Interviewer: How does a nanobody grip a helical surface that mixes greasy leucines with polar side chains and exposed backbone? The target is thioredoxin from Umboniibacter: MTKFPYLIEADAVQDLLANNGTAVINLVAAWCPDCYEAQAANIDALRSPLVEDGVLFANLLVQEHKHEYLSPLHQALTLGFGGHGFPRTVLILNGEPVSSDNVEITDETALNQLASSFLQLIK

The starting nanobody is: QVQLVESGGGLVQAGGSLRLSCAASGSIANVNAVGWYRQAPGKQRELVAAIIGNKYLVYADSVKGRFTLSRDNAKNTVYLQMNSLKPEDTAVYYCNVYKGTDYWGQGTQVTVSS

Structure prediction before any mutation:
């Protein structure tokens, strides 16, 4: 069974960038307990406000194993969004990664505050 | 199907420069990503530089400020200008194009002597 709900493929993330899309993309690794355990337990505090306002939320799995990306595109996207450090929560606004320094945010209150800050940026 | 041919590798002294070229058999204007990776002996292939979604330039930290990725869509060619070369830049350099799947060139050797 999948460790992460709401998965998106790397191709679709690239398409968001190329086509000036807006979404919240959460970069995760399968080896990372902060990703599959700590953040996953609270992820709806981030996701639910976004979805209610019509903003896509998705998880991008980039590594199955530590130090190894799933593909060259996964590696390039990860480095482009700020590098190694997971979970990394990114706002893409009109094709631009405008908020990407959100690393290891797993607490419910912090995730809800992050959703609010993203919605402010989208406005 | 995209075929990629790298050129411009060679032996250079530390502090020197090289320019790598990657000629593609088809248009690179609408590919998802295009870039350069390198592999030193006994190491995994690593990203050097890429253009994602035709607009986002990404560089590995180890090459920022020294390497410049560019492309000429009319010639279907991707370039890597490598300045201030160091012995640790010694590797086989591979051109990569992602268009639904990964396409790779055969690689070009870059050797930086001290």
């Amino acid at each position: 069974m999948t460790k992460f709900p709401y998965l998106i493929e790397a191709d679709a993330v690239q398409d968001l960038l190329a086509n000036n899309g807006t979404a919240v993309i959460n970069l995760v690794a399968a080896w990372c307990p902060d990703c599959y355990e700590a953040q996953a337990a609270n992820i709806d505090a981030l996701r639910s406000p976004l979805v209610e306002d019509g903003v896509l939320f998705a998880n991008l799995l980039v590594q199955e194993h530590k130090h190894e990306y799933l593909s060259p595109l996964h590696q390039a996207l990860t480095l482009g969004f700020g590098g190694h450090g997971f979970p990394r929560t990114v706002l893409i606004l009109n094709g631009e990664p405008v908020s990407s320094d959100n690393v290891e945010i797993t607490d419910e209150t912090a995730l809800n505050q992050l959703a609010s800050s993203f919605l402010q940026l989208i406005k | 199907q995209v075929q990629l041919v790298e050129s411009g590798g060679g032996l250079v002294q530390a502090g020197g420069s090289l320019r790598l070229s990657c000629a593609a058999s088809g248009s690179i204007a609408n590919v998802n990503a295009v870039g350069w990776y390198r592999q030193a002996p006994g190491k995994q292939r690593e990203l050097v530089a890429a253009i994602i979604g035709n607009k986002y330039l990404v560089y590995a930290d180890s090459v920022k400020g020294r390497f410049t990725l560019s492309r000429d869509n009319a010639k279907n060619t991707v370039y890597l200008q490598m300045n201030s070369l160091k012995p640790e830049d010694t590797a086989v350099y591979y051109c990569n194009v992602y268009k639904g799947t990964d396409y790779w060139g055969q690689g070009t050797q870059v050797t930086v002597s001290s």

Designer: It has to cover the greasy parts while giving buried polar groups hydrogen-bond partners. All structures and binding changes here are computed, not measured. Numbering is sequential along each chain, not an antibody scheme. Edited residues are the binder's, and those they touch are the target's.

Interviewer: Ala33 in CDR1 grazes Leu73, and Asp102 in CDR3 packs on Pro72. Would Ala33Arg with Asp102Glu make the binder better?

Designer: Probably not; predicted binding is far worse, with no reliable pose. Either longer side chain might crowd the interface.

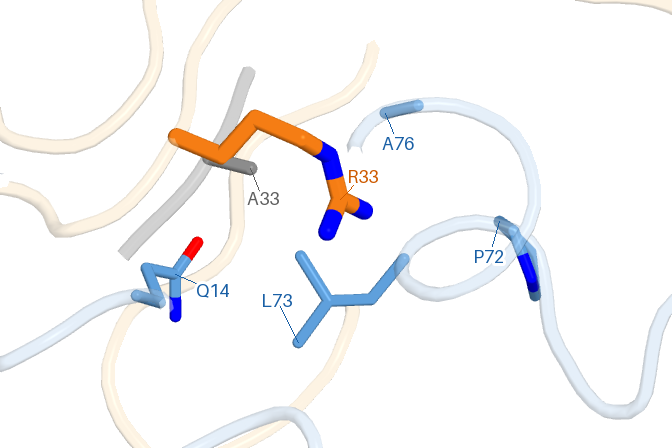
Ala33Arg near target Gln14, Pro72, Leu73 and Ala76, with the old side chain gray, the new orange and the target blue. In every panel, a dashed line is a polar contact in that particular model; only those that persist from model to model count as bonds in the text.

Interviewer: Asn32 in CDR1 packs on and hydrogen-bonds to Gln14. Tyr98 in CDR3 hydrogen-bonds to Asp11 and packs on it and Leu73. Your call on Asn32Arg with Tyr98Phe: keep, cut, or indifferent?

Designer: Cut; modelled binding collapses and the placement is uncertain. Phenylalanine lacks the hydroxyl that bonded to Asp11, but arginine's bulk could also be responsible.

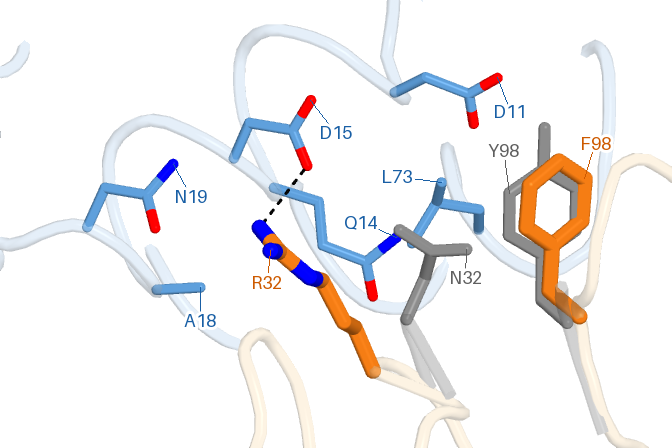
Asn32Arg and Tyr98Phe near target Asp11, Gln14 and Leu73.

Interviewer: Would you keep or drop Asp102Met alone, at the Pro72 contact?

Designer: Drop it; predicted binding suffers badly, without a convincing pose. A greasier neighbor for proline sounds attractive, but aspartate's shortness or charge may matter more.

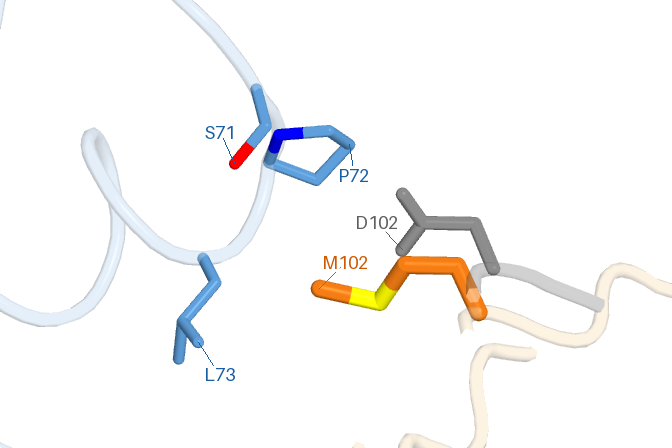
Asp102Met beside target Ser71, Pro72 and Leu73.

Interviewer: Val31 and Val34 in CDR1 make no steady target contact. Would Val31Ala with Val34Met help?

Designer: Probably, yes; predicted binding improves, and this becomes the baseline. Neither new residue makes steady contact, so any effect is presumably indirect, perhaps through loop shape.

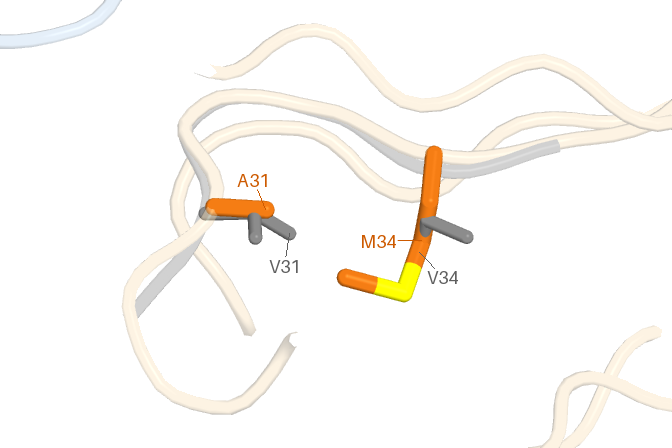
Val31Ala and Val34Met, with no target residue close enough to draw.

Interviewer: Lys99 in CDR3 has no lasting target contact either. Your call on Lys99Leu?

Designer: Indifferent; computed binding is about flat, so lysine stays. Leucine also stays clear of the target, though binder Ala33 gains a backbone hydrogen bond to Gln14.

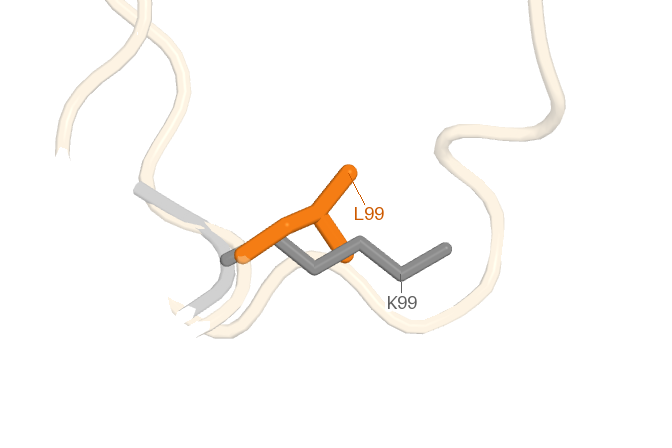
Lys99Leu, with no target residue close enough to draw.

Interviewer: Lys55 in CDR2 hydrogen-bonds to Asn20 and the Leu17 backbone. Keep or drop Lys55Val?

Designer: Drop it; expected binding falls sharply, and no dependable pose emerges. Valine has neither lysine's reach nor its hydrogen-bonding tip, which likely explains the loss.

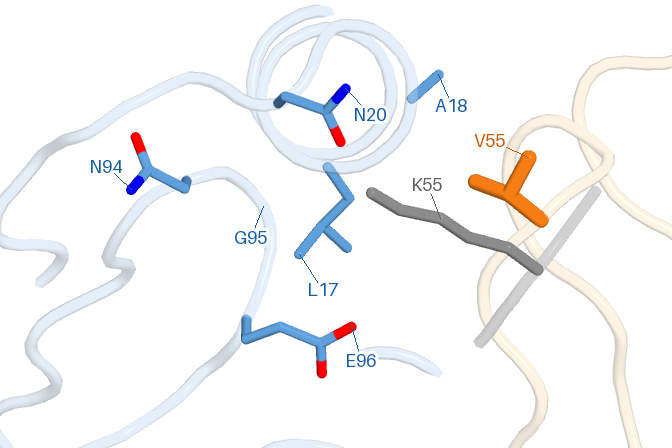
Lys55Val near target Leu17, Ala18 and Asn20.

Interviewer: Tyr59 in CDR2 brushes Leu79, and Asp102 rests on Pro72. Would Tyr59Trp with Asp102Asn be better?

Designer: Probably not; it looks far worse in the prediction, with no settled pose. Asparagine keeps aspartate's size, hinting that charge matters, but the tryptophan confounds that reading.

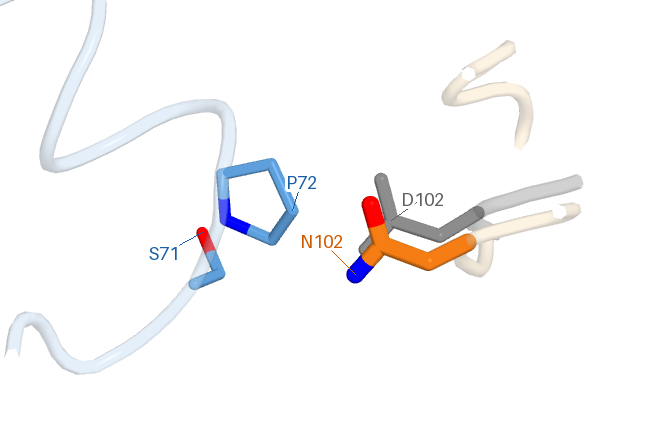
Asp102Asn beside target Ser71 and Pro72.

Interviewer: Asn32 holds Gln14, while Lys55 reaches Leu17 and Asn20. Keep, cut, or indifferent on Asn32Thr with Lys55Asn?

Designer: Cut; predicted binding worsens greatly, and the pose is unreliable. Asparagine may be too short to replace lysine, though threonine could contribute.

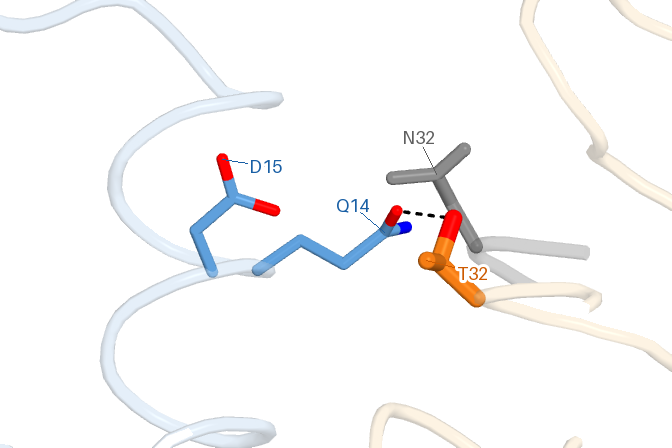
Asn32Thr near target Gln14 and Asp15.

Interviewer: Asn54 in CDR2 has no steady contact, and in this baseline Tyr98 only packs on Leu73. Keep or drop Asn54Gly with Tyr98His?

Designer: Keep it; modelled binding improves, and both edits join the baseline. His98 hydrogen-bonds to Asp11 while still packing on Leu73, so a small polar ring plausibly suits both neighbors. Gly54 makes no steady contact but may ease the loop's turn; I can't divide the credit.

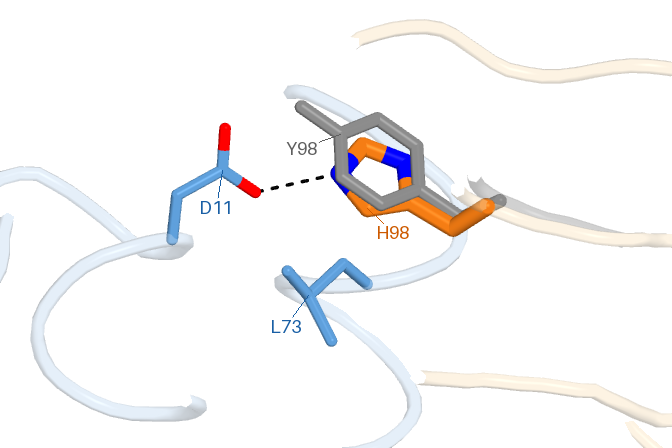
Tyr98His beside target Asp11 and Leu73.

Interviewer: Ala50 in CDR2 just reaches Ala76. Would Ala50Trp improve things?

Designer: Probably not; predicted binding is far worse. Tryptophan packs on Pro72, Leu73 and Ala76, and contacts appear elsewhere, but binder Ile52 loses Gln14. The ring may force the surfaces into a poorer fit despite touching more.

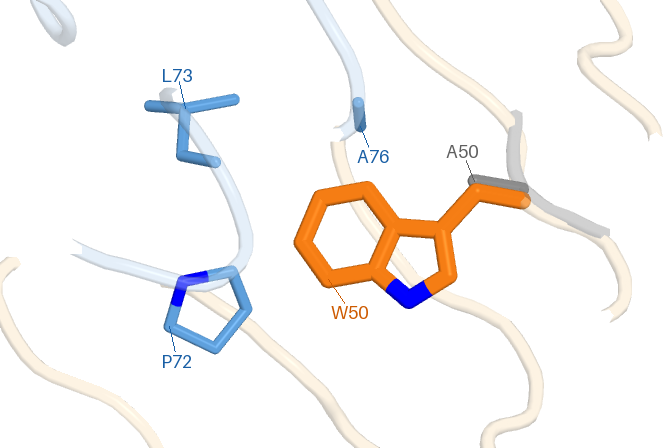
Ala50Trp against target Pro72, Leu73 and Ala76.

Interviewer: Asn32 now simply packs on Gln14, and Ile52 in CDR2 on Gln14, Ala76 and Leu77. Your call on Asn32Val with Ile52Tyr?

Designer: Cut; computed binding worsens. Valine scarcely meets Gln14. Tyrosine moves onto Leu17 and Gly80, bonding to the latter's backbone, while binder Leu47 loses Leu79. The new bond may not repay the lost packing.

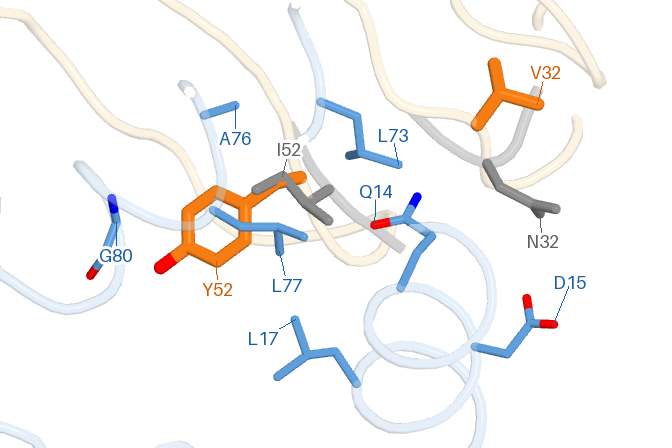
Ile52Tyr and Asn32Val near target Gln14, Leu17, Ala76, Leu77 and Gly80.

Interviewer: Keep or drop Asn32Ser alone, at that Gln14 contact?

Designer: Either way; predicted binding hardly shifts, so asparagine stays. Serine packs on and hydrogen-bonds to Gln14, apparently an adequate small, polar substitute.

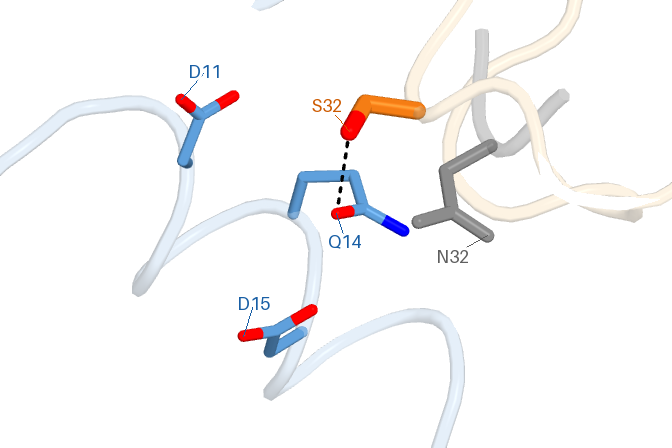
Asn32Ser near target Asp11, Gln14 and Asp15.

Interviewer: In CDR2, Gly53 skims Gln14 and Ala18, and Val58 packs on Leu79 and Gly80. Would Gly53Pro with Val58Ser be better?

Designer: Probably not; the modelled binding is worse. Proline packs on Gln14, Leu17 and Ala18, and serine bonds to the Leu79 backbone. But binder Lys55 loses its Leu17 bond, Leu47 loses Ala76, and Ile52 loses Gln14, suggesting a displaced loop.

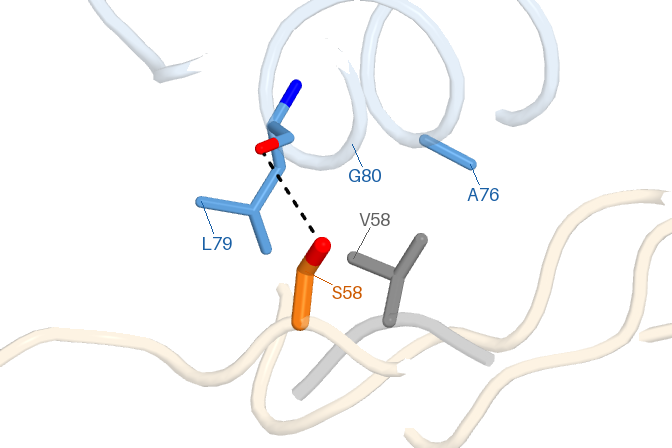
Val58Ser near target Ala76, Leu79 and Gly80.

Interviewer: Asn32 and Gly53 both lie by Gln14. Keep, cut, or indifferent on Asn32Tyr with Gly53Asp?

Designer: Cut; expected binding plunges, with no trustworthy pose. Both add bulk, and aspartate may be repelled by the target's nearby Asp15.

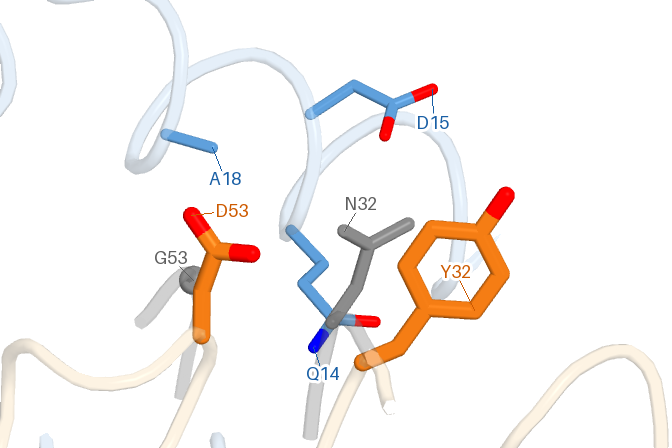
Asn32Tyr and Gly53Asp near target Gln14, Asp15 and Ala18.

Interviewer: Ala50 grazes Ala76, and Gly53 grazes Gln14 and Ala18. Keep or drop Ala50Ser with Gly53Phe?

Designer: Drop it; predicted binding suffers severely, and the arrangement is uncertain. The ring probably lacks room against the helix, though serine isn't cleared.

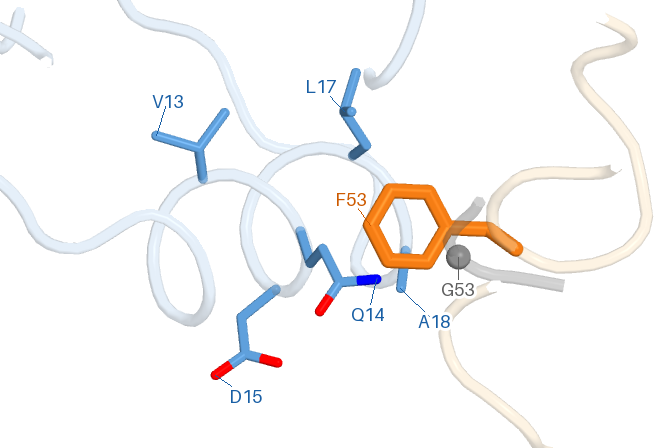
Gly53Phe near target Gln14, Leu17 and Ala18.

Interviewer: Tyr56 in CDR2 packs on Gly80 and Pro97 and bonds to the Gly80 backbone. Would Tyr56Asn help, paired with Gly53Ile beside Gln14 and Ala18?

Designer: Probably not; the prediction is far worse and yields no clear pose. Losing the ring's packing or crowding position 53 could each explain it.

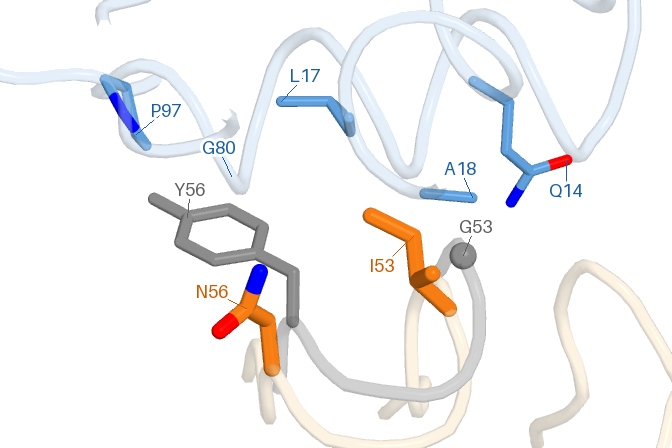
Tyr56Asn and Gly53Ile near target Gln14, Ala18, Gly80 and Pro97.

Interviewer: Your call on Gly53Ala alone, at the same light contact?

Designer: Indifferent; computed binding is essentially flat, so glycine stays. Alanine packs on Leu17 and Ala18, and its backbone bonds to Gln14. A methyl seems to fit without adding much.

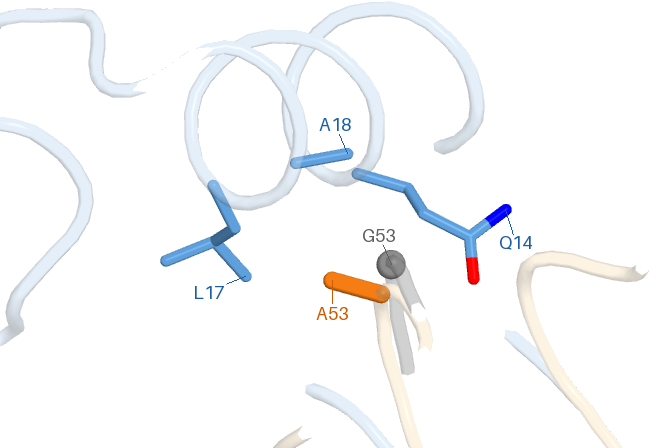
Gly53Ala beside target Gln14, Leu17 and Ala18.

Interviewer: Asn32 packs on Gln14, and Asp102 on Pro72. Keep or drop Asn32Tyr with Asp102Trp?

Designer: Drop it; predicted binding suffers heavily. Tyrosine adds Ala18 and tryptophan adds Leu73, while binder Ile52 loses Gln14. The extra contacts don't explain the loss; poor fit or the missing charge might.

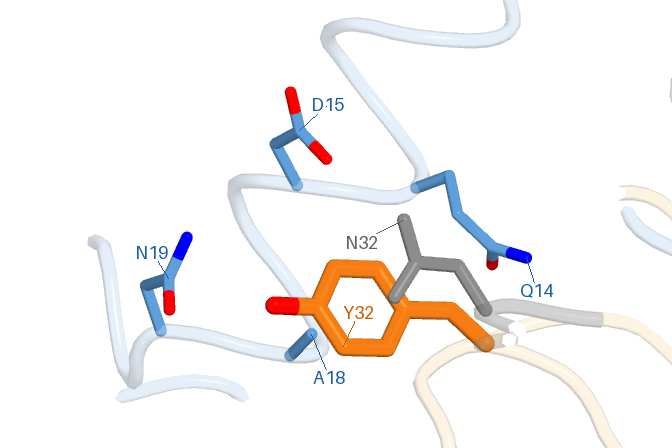
Asn32Tyr near target Gln14, Asp15 and Ala18.

Interviewer: Lys99 still has no steady contact. Would Lys99Leu make the current baseline better?

Designer: Probably, yes; this time predicted binding improves, and the edit is kept. Leucine makes no steady contact, but binder Gly53 gains a backbone bond to Gln14 as Ile52 leaves it. The effect seems indirect and may depend on Asn54Gly and Tyr98His, absent when it was neutral.

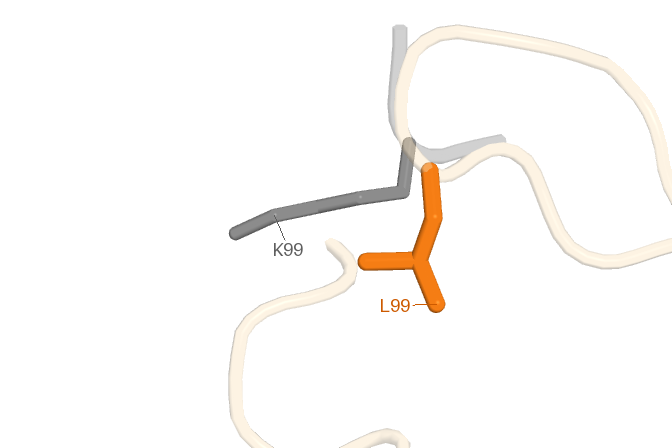
Lys99Leu, with no target residue near enough to show.

Interviewer: Which design is best overall?

Designer: The one carrying Val31Ala, Val34Met, Asn54Gly, Tyr98His and Lys99Leu, predicted to bind far better than the start, with a confidently modelled interface: QVQLVESGGGLVQAGGSLRLSCAASGSIANANAMGWYRQAPGKQRELVAAIIGGKYLVYADSVKGRFTLSRDNAKNTVYLQMNSLKPEDTAVYYCNVHLGTDYWGQGTQVTVSS

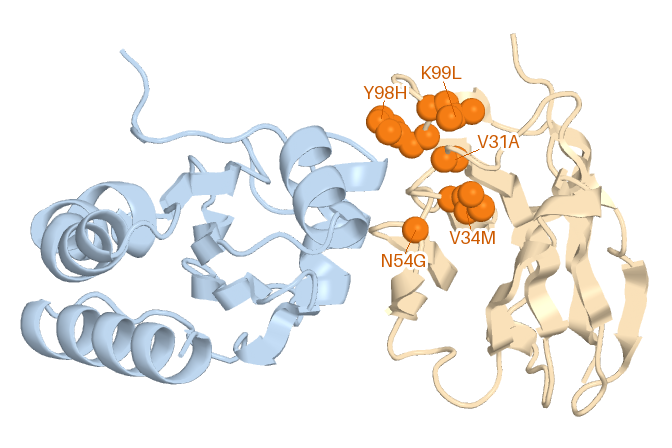
The final complex, target pale blue and binder pale orange, with changed side chains as orange spheres.

Interviewer: What does this target want from a binder?

Designer: The predictions favor aliphatic packing in the middle: binder Leu47, Ile52 and Val58 cover the target's Leu17, Ala76, Leu77 and Leu79. Binder Tyr37, Trp104 and Asp102 surround target Pro72, while binder Tyr56 lays its ring on target Pro97.

Around that, they favor well-placed polar groups: long Lys55 reaching the target's Asn20 and Leu17 backbone, His98 pairing with target Asp11, and the backbones of binder residues 32 and 53 bonding to target Gln14. Keep 32 small and polar, and 53 glycine or alanine. Avoid bulk at 50, shortening Lys55 or replacing Asp102, remembering that many losses came from paired edits. Positions without direct contact deserve attention too, since every predicted gain included an edit at one.